The target is an SMI1/KNR4 family protein from Streptomyces.

Target sequence: MLHQHRIRELLRESDDPSHLQVPARYDVTAARRRFADLTGALEQRFGPSVTAGGVQDASLYGYVSIPESAGEPGRPRWVLMSNFGPFVTAGQGTDWGTPGCERGLDTGFVTWLDELCAEIGCIFVPVGLLLEPYDGPTRLEDDDWEGEDEEGEEGEDVSLPPAWWDRYFQFM

Starting binder sequence: PKYRRRLSRKYIIEKYEGNFSFVVKEFLPGLDSEELYKEFKEFIKKNRDLDELPIKYREFLKELEKRQ

The structures and changes in binding described here are all computed, not measured.

Y16->V with N19->L renders the binder more potent in the prediction. Both positions lie in its first helix. Y16 rests against the target's M172, whereas the smaller valine meets F171. N19 touches the target's M172 and hydrogen-bonds to the backbone of Q56; leucine instead packs against Q21 and L60. The binder's F22 also gains contact with the target's V22 and L60. Better nonpolar packing probably outweighs the lost hydrogen bond, though neither substitution can be credited alone. This mutant becomes the working design.

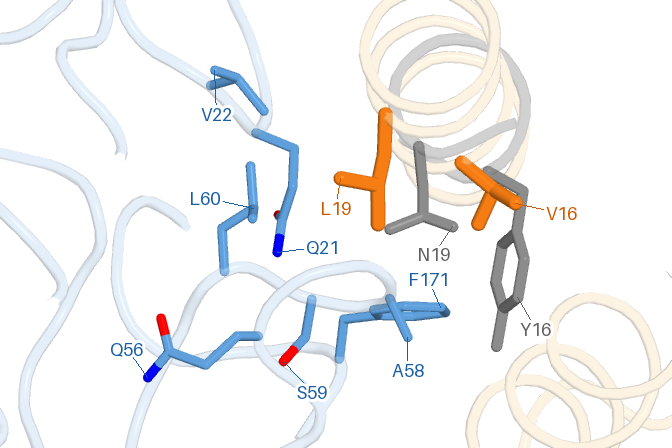
N19->L and Y16->V near the target's Q21, Q56, L60 and F171, with old side chains gray, new ones orange and target residues blue. Each close-up shows one of several predicted models, with close polar atoms joined by dashes; the discussion ignores those that don't recur across predictions.

For R4->Y with R5->M, in the binder's N-terminal loop, the computed verdict is strongly detrimental. Position 4 keeps its backbone hydrogen bond to the target's L160 but loses the one to V158. R5 forms a salt bridge with the target's D166 and hydrogen-bonds to the backbone of G97 and P161. Methionine still touches D166 but, being uncharged, replaces none of those bonds, which is the likelier source of the damage.

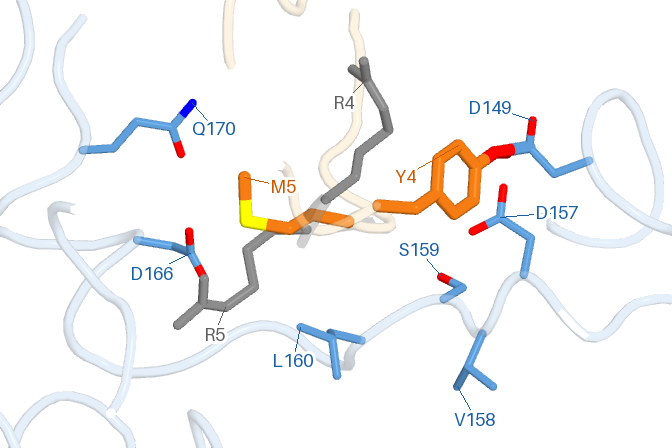
R5->M and R4->Y beside the target's V158, L160 and D166.

Under L7->I and L19->S, predicted affinity goes down. In the binder's loop, isoleucine retains leucine's contacts with the target's P162 and D166 but misses Q170. In the helix, serine gives up packing on the target's Q21 and L60 for a hydrogen bond to the backbone of A58. Both asparagine and serine at position 19 bond to target backbone, yet the design with leucine fares better, suggesting that nonpolar bulk is worth more here.

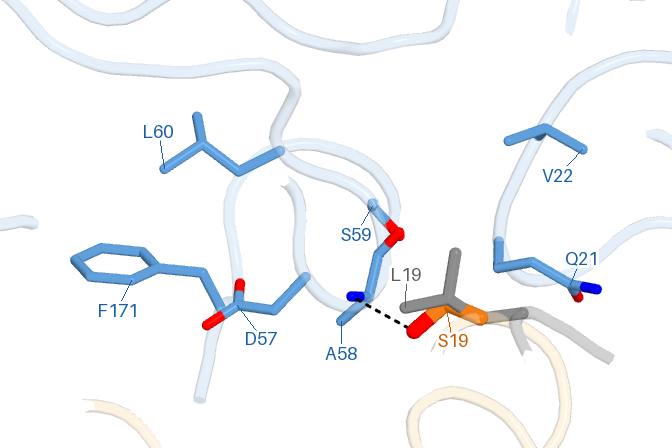
L19->S near the target's Q21, A58 and L60.

Should K15->E and F22->A be adopted, the target is expected to be held far more weakly, and the model cannot place the binder reliably. In the working design's first helix, K15 lies against the target's L20 and Q21 and hydrogen-bonds to Q170, while F22 covers V22, Y26, V28 and L60. Glutamate cannot donate lysine's hydrogen bonds, and alanine is too small to cover that hydrophobic patch. Either loss could be responsible.

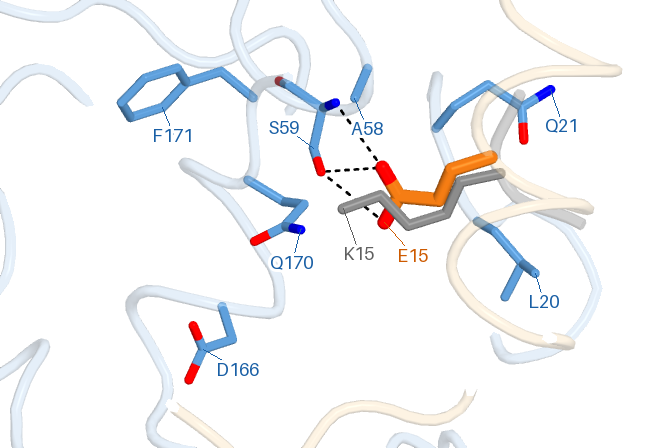
K15->E among the target's L20, Q21 and Q170.

The binder's loop is changed by R6->Y and L7->M. What follows is a large impairment of modelled binding. R6 stretches along the target's W145, G147 and S159 to P161. Tyrosine keeps the backbone bond to L160 but shifts toward E141 and D142, hydrogen-bonding to D142. Methionine at position 7 trades the target's Q170 for L140. The new contacts do not compensate, perhaps because arginine better suits an acidic neighborhood with a tryptophan to lie against.

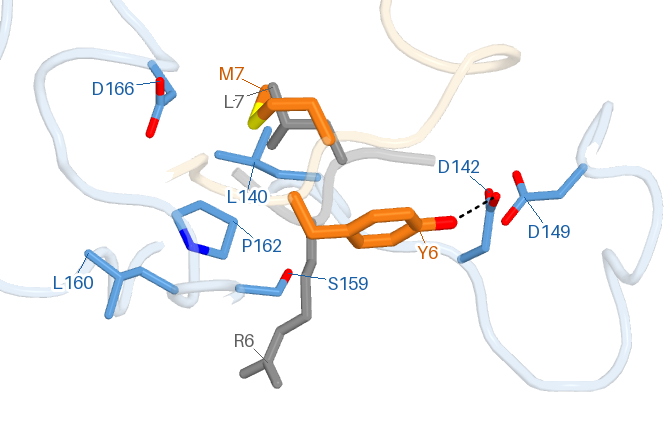
R6->Y and L7->M with the target's L140, D142, L160 and P162.

R5->W with R6->N is worth a look because it severely impairs predicted binding, leaving no dependable model of the complex. Tryptophan cannot form R5's salt bridge with the target's D166, and asparagine is much shorter than the R6 side chain that reaches W145. The pair also strips positive charge from a loop facing acidic target residues, which may compound the loss.

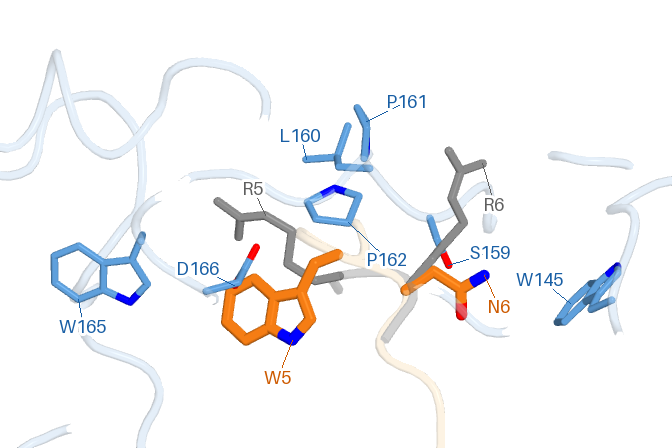
R6->N and R5->W near the target's W145, L160 and D166.

K2->P with G18->E makes the binder more potent, according to the calculation. G18, in the first helix, has no lasting contact with the target. Glutamate there packs against the target's H19 and L20 and hydrogen-bonds to the backbone of L20, Q21 and V22. A carboxylate is well suited to accepting bonds from a loop's exposed amide groups, and glutamate also favors a helix more than glycine does.

Proline, meanwhile, gives up K2's contact with the target's D157 and its backbone bonds to E156 and V158, so those appear dispensable. The contacts point to E18 as the source of the gain, although it is not tested alone. This mutant is now the working design.

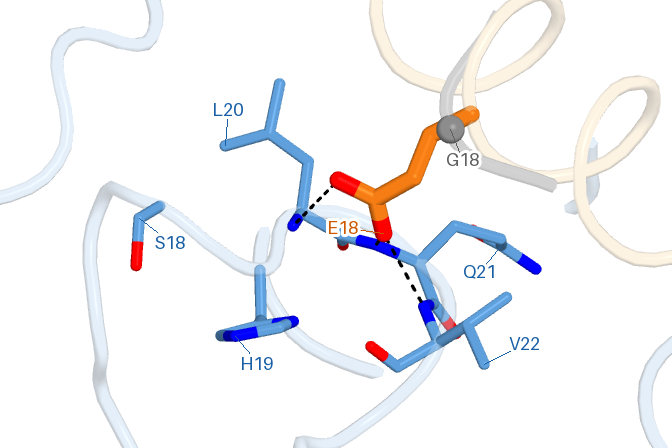
G18->E beside the target's H19, L20, Q21 and V22.

The predicted verdict on E18->R with V23->I, both in the first helix, is detrimental. Arginine touches the target's Q21 but loses all of glutamate's backbone hydrogen bonds, as expected when a donor replaces an acceptor. V23 sits against the target's A58, while the larger isoleucine only grazes Q56, so poorer packing may contribute too.

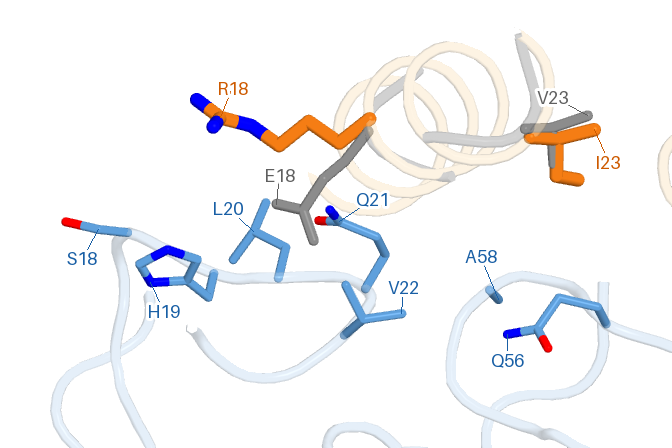
E18->R and V23->I with the target's L20, Q21, V22 and A58.

With R5->W and E18->I, computed affinity drops sharply, and no trustworthy bound arrangement emerges. The substitutions remove charged groups from separate parts of the interface. Tryptophan cannot pair with the target's D166 as R5 does, and isoleucine's side chain has no way to hydrogen-bond to the target's L20 to V22 backbone. Hydrophobic bulk seems a poor replacement for these directional interactions.

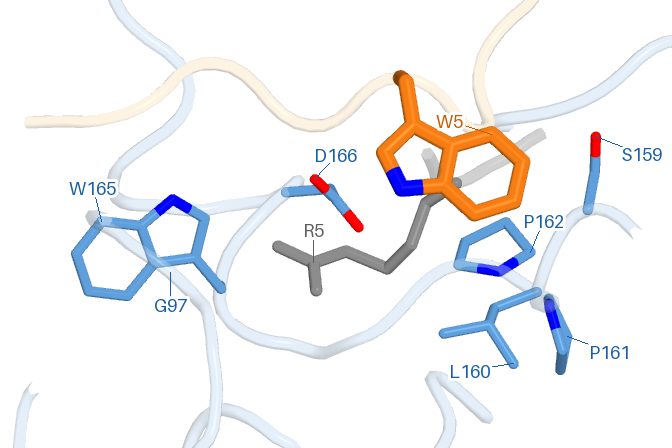
R5->W laid onto the working design's pose, near the target's G97, P161 and D166.

If V16->A and P54->R are adopted, the modelled hold on the target becomes much weaker. V16 in the first helix and P54 in the third both meet the target's C-terminal M172. Alanine hardly reaches it, while arginine stays in contact, and the binder's L61 loses the target's A58. These modest changes do not fully explain so large a drop, though methionine may prefer compact nonpolar neighbors to a long, charged one.

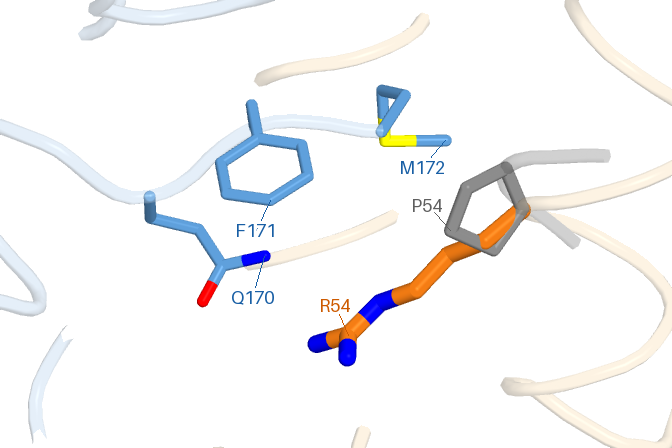
P54->R near the target's F171 and M172, with the old binder laid onto the new pose.

The binder is altered by R5->Q and E18->R. The result is a heavy loss of predicted binding, with no credible docked position. Glutamine can donate hydrogen bonds, but it is shorter than arginine and has no charge to offer the target's D166. E18->R did less harm when paired with V23->I, which suggests that losing R5 adds substantially to the cost and that polarity alone is not enough there.

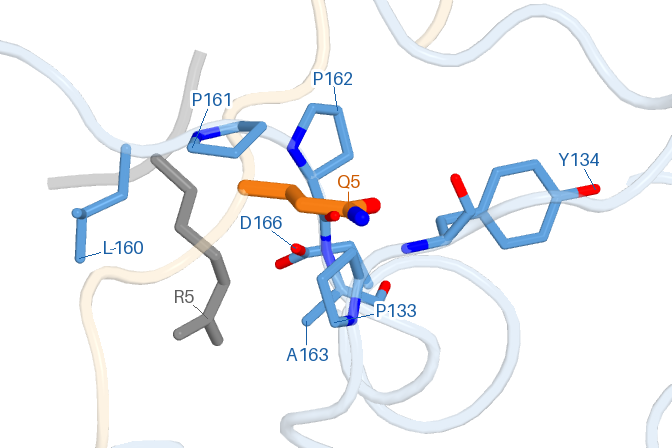
R5->Q laid onto the working design's pose, near the target's P161, P162 and D166.

V23->N with P54->A deserves attention because it greatly weakens computed binding and leaves the binder's placement uncertain. V23 normally packs against the target's A58, and P54 against M172. Asparagine puts a polar amide at the first of these nonpolar contacts, while alanine removes proline's ring and its backbone constraint from the second. Either packing or the binder's own shape could suffer.

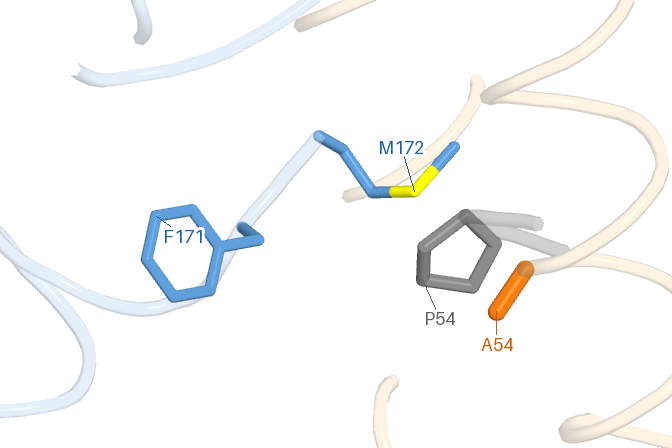
P54->A laid onto the working design's pose, beside the target's F171 and M172.

F27->E with L61->G renders the binder far less potent in the model. F27, in the first helix, spans the target's V28, R32 and A58, and L61, in the third, also meets A58. Glutamate merely brushes the target's Q56 and forms no salt bridge with R32, while glycine makes no sustained contact. This edge of the site seems to need hydrophobic cover, and glycine may also loosen the binder's helix.

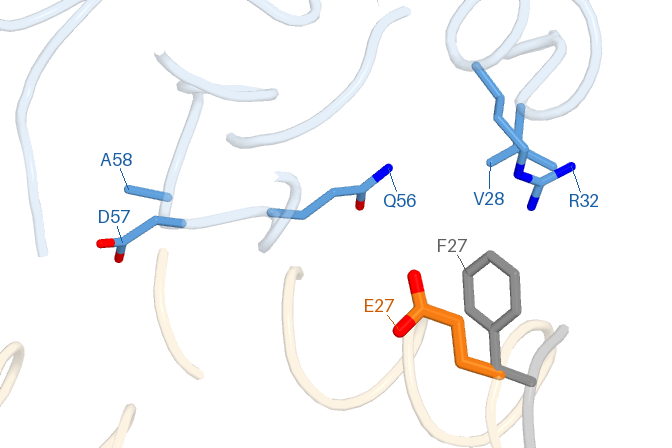
F27->E near the target's V28, R32, Q56 and A58.

For Y11->L with F27->L, the computed verdict is highly detrimental. Both replace aromatic rings in the first helix. Leucine at position 11 still packs against the target's L20 and L140, but has no hydroxyl to bond to the backbone of D166. The binder's K15 picks up a bond to that backbone without rescuing the mutant. Leucine at position 27 makes only glancing contact with the target's V28, R32 and Q56. Keeping these positions hydrophobic is apparently insufficient when a ring's reach or a hydroxyl is lost.

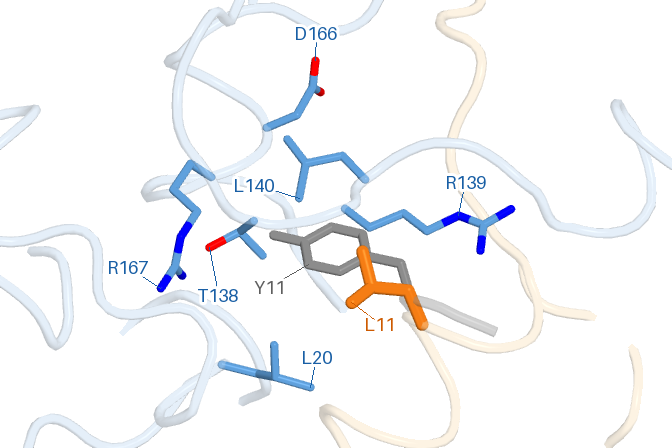
Y11->L among the target's L20, L140 and D166.

Under R5->F and E26->F, predicted affinity falls steeply, and the model settles on no reliable complex. Phenylalanine cannot reproduce R5's salt bridge with the target's D166 or its hydrogen bond to G97. E26, in the first helix, touches the target's V28, which might seem to invite a nonpolar replacement. Since every mutant lacking R5 has fared much worse, however, this one says little about position 26.

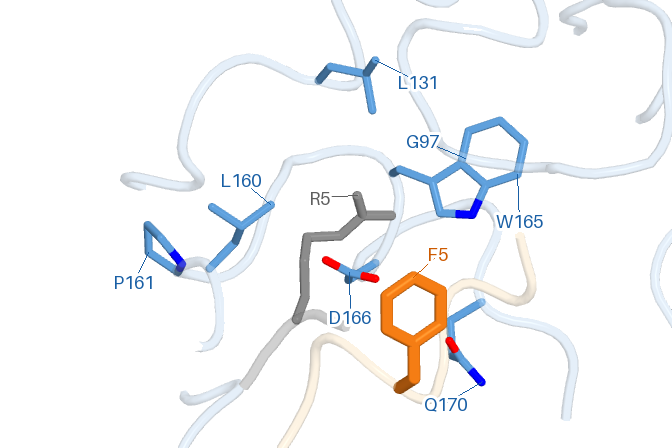
R5->F laid onto the working design's pose, near the target's G97, L160 and D166.

Should S8->A and R58->Q be adopted, the target is predicted to be held much more loosely, with no well-defined binding position. S8, just before the first helix, touches the target's E141 and D142 and shares a backbone hydrogen bond with L140, which alanine could in principle keep. R58, in the third helix, only skims the target's S59. The contacts do not account for a loss this large; serine may help cap the helix, or arginine's charge may help attract this acidic target.

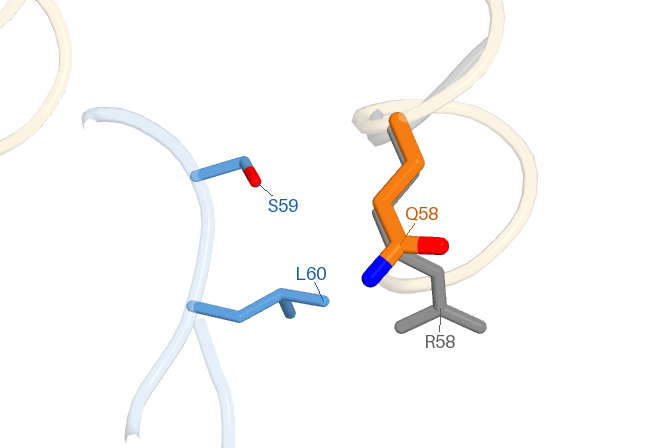
R58->Q laid onto the working design's pose, near the target's S59 and L60.

The best design overall carries K2->P, Y16->V, G18->E and N19->L. Its predicted binding is far better than the starting binder's, and its interface is modelled with confidence.

Final sequence: PPYRRRLSRKYIIEKVEELFSFVVKEFLPGLDSEELYKEFKEFIKKNRDLDELPIKYREFLKELEKRQ

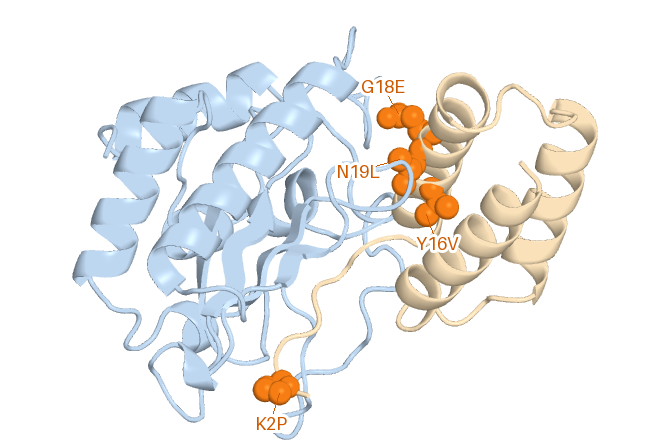
The final complex, with the target pale blue, the binder pale orange and the side chains that differ from the start shown as orange spheres.

The predictions favor a binder whose N-terminal loop makes backbone hydrogen bonds to the target's L160 and L140 and presents arginines at positions 5 and 6. R5 pairs with the target's D166, while R6 lies against W145 and can pair with E141. Leucine at position 7 and serine at position 8 complete this stretch, whereas contacts from position 2 appear expendable.

In the binder's first helix, they favor Y11 and K15 to hydrogen-bond to the backbone of the target's D166 and Q170, and glutamate at position 18 to accept bonds from the L20 to V22 backbone. The rest is largely nonpolar packing: leucine at position 19, phenylalanines at 22 and 27 around the target's V28, V23 and L61 against its A58, and V16 and P54 against its M172.

Because the substitutions come in pairs, each single preference is an inference. The predictions most consistently argue against replacing R5. They also discourage reversing the charge at binder positions 15 or 18, shrinking the aromatic side chains at 11, 22 and 27, and putting polar groups where the binder covers nonpolar target surface.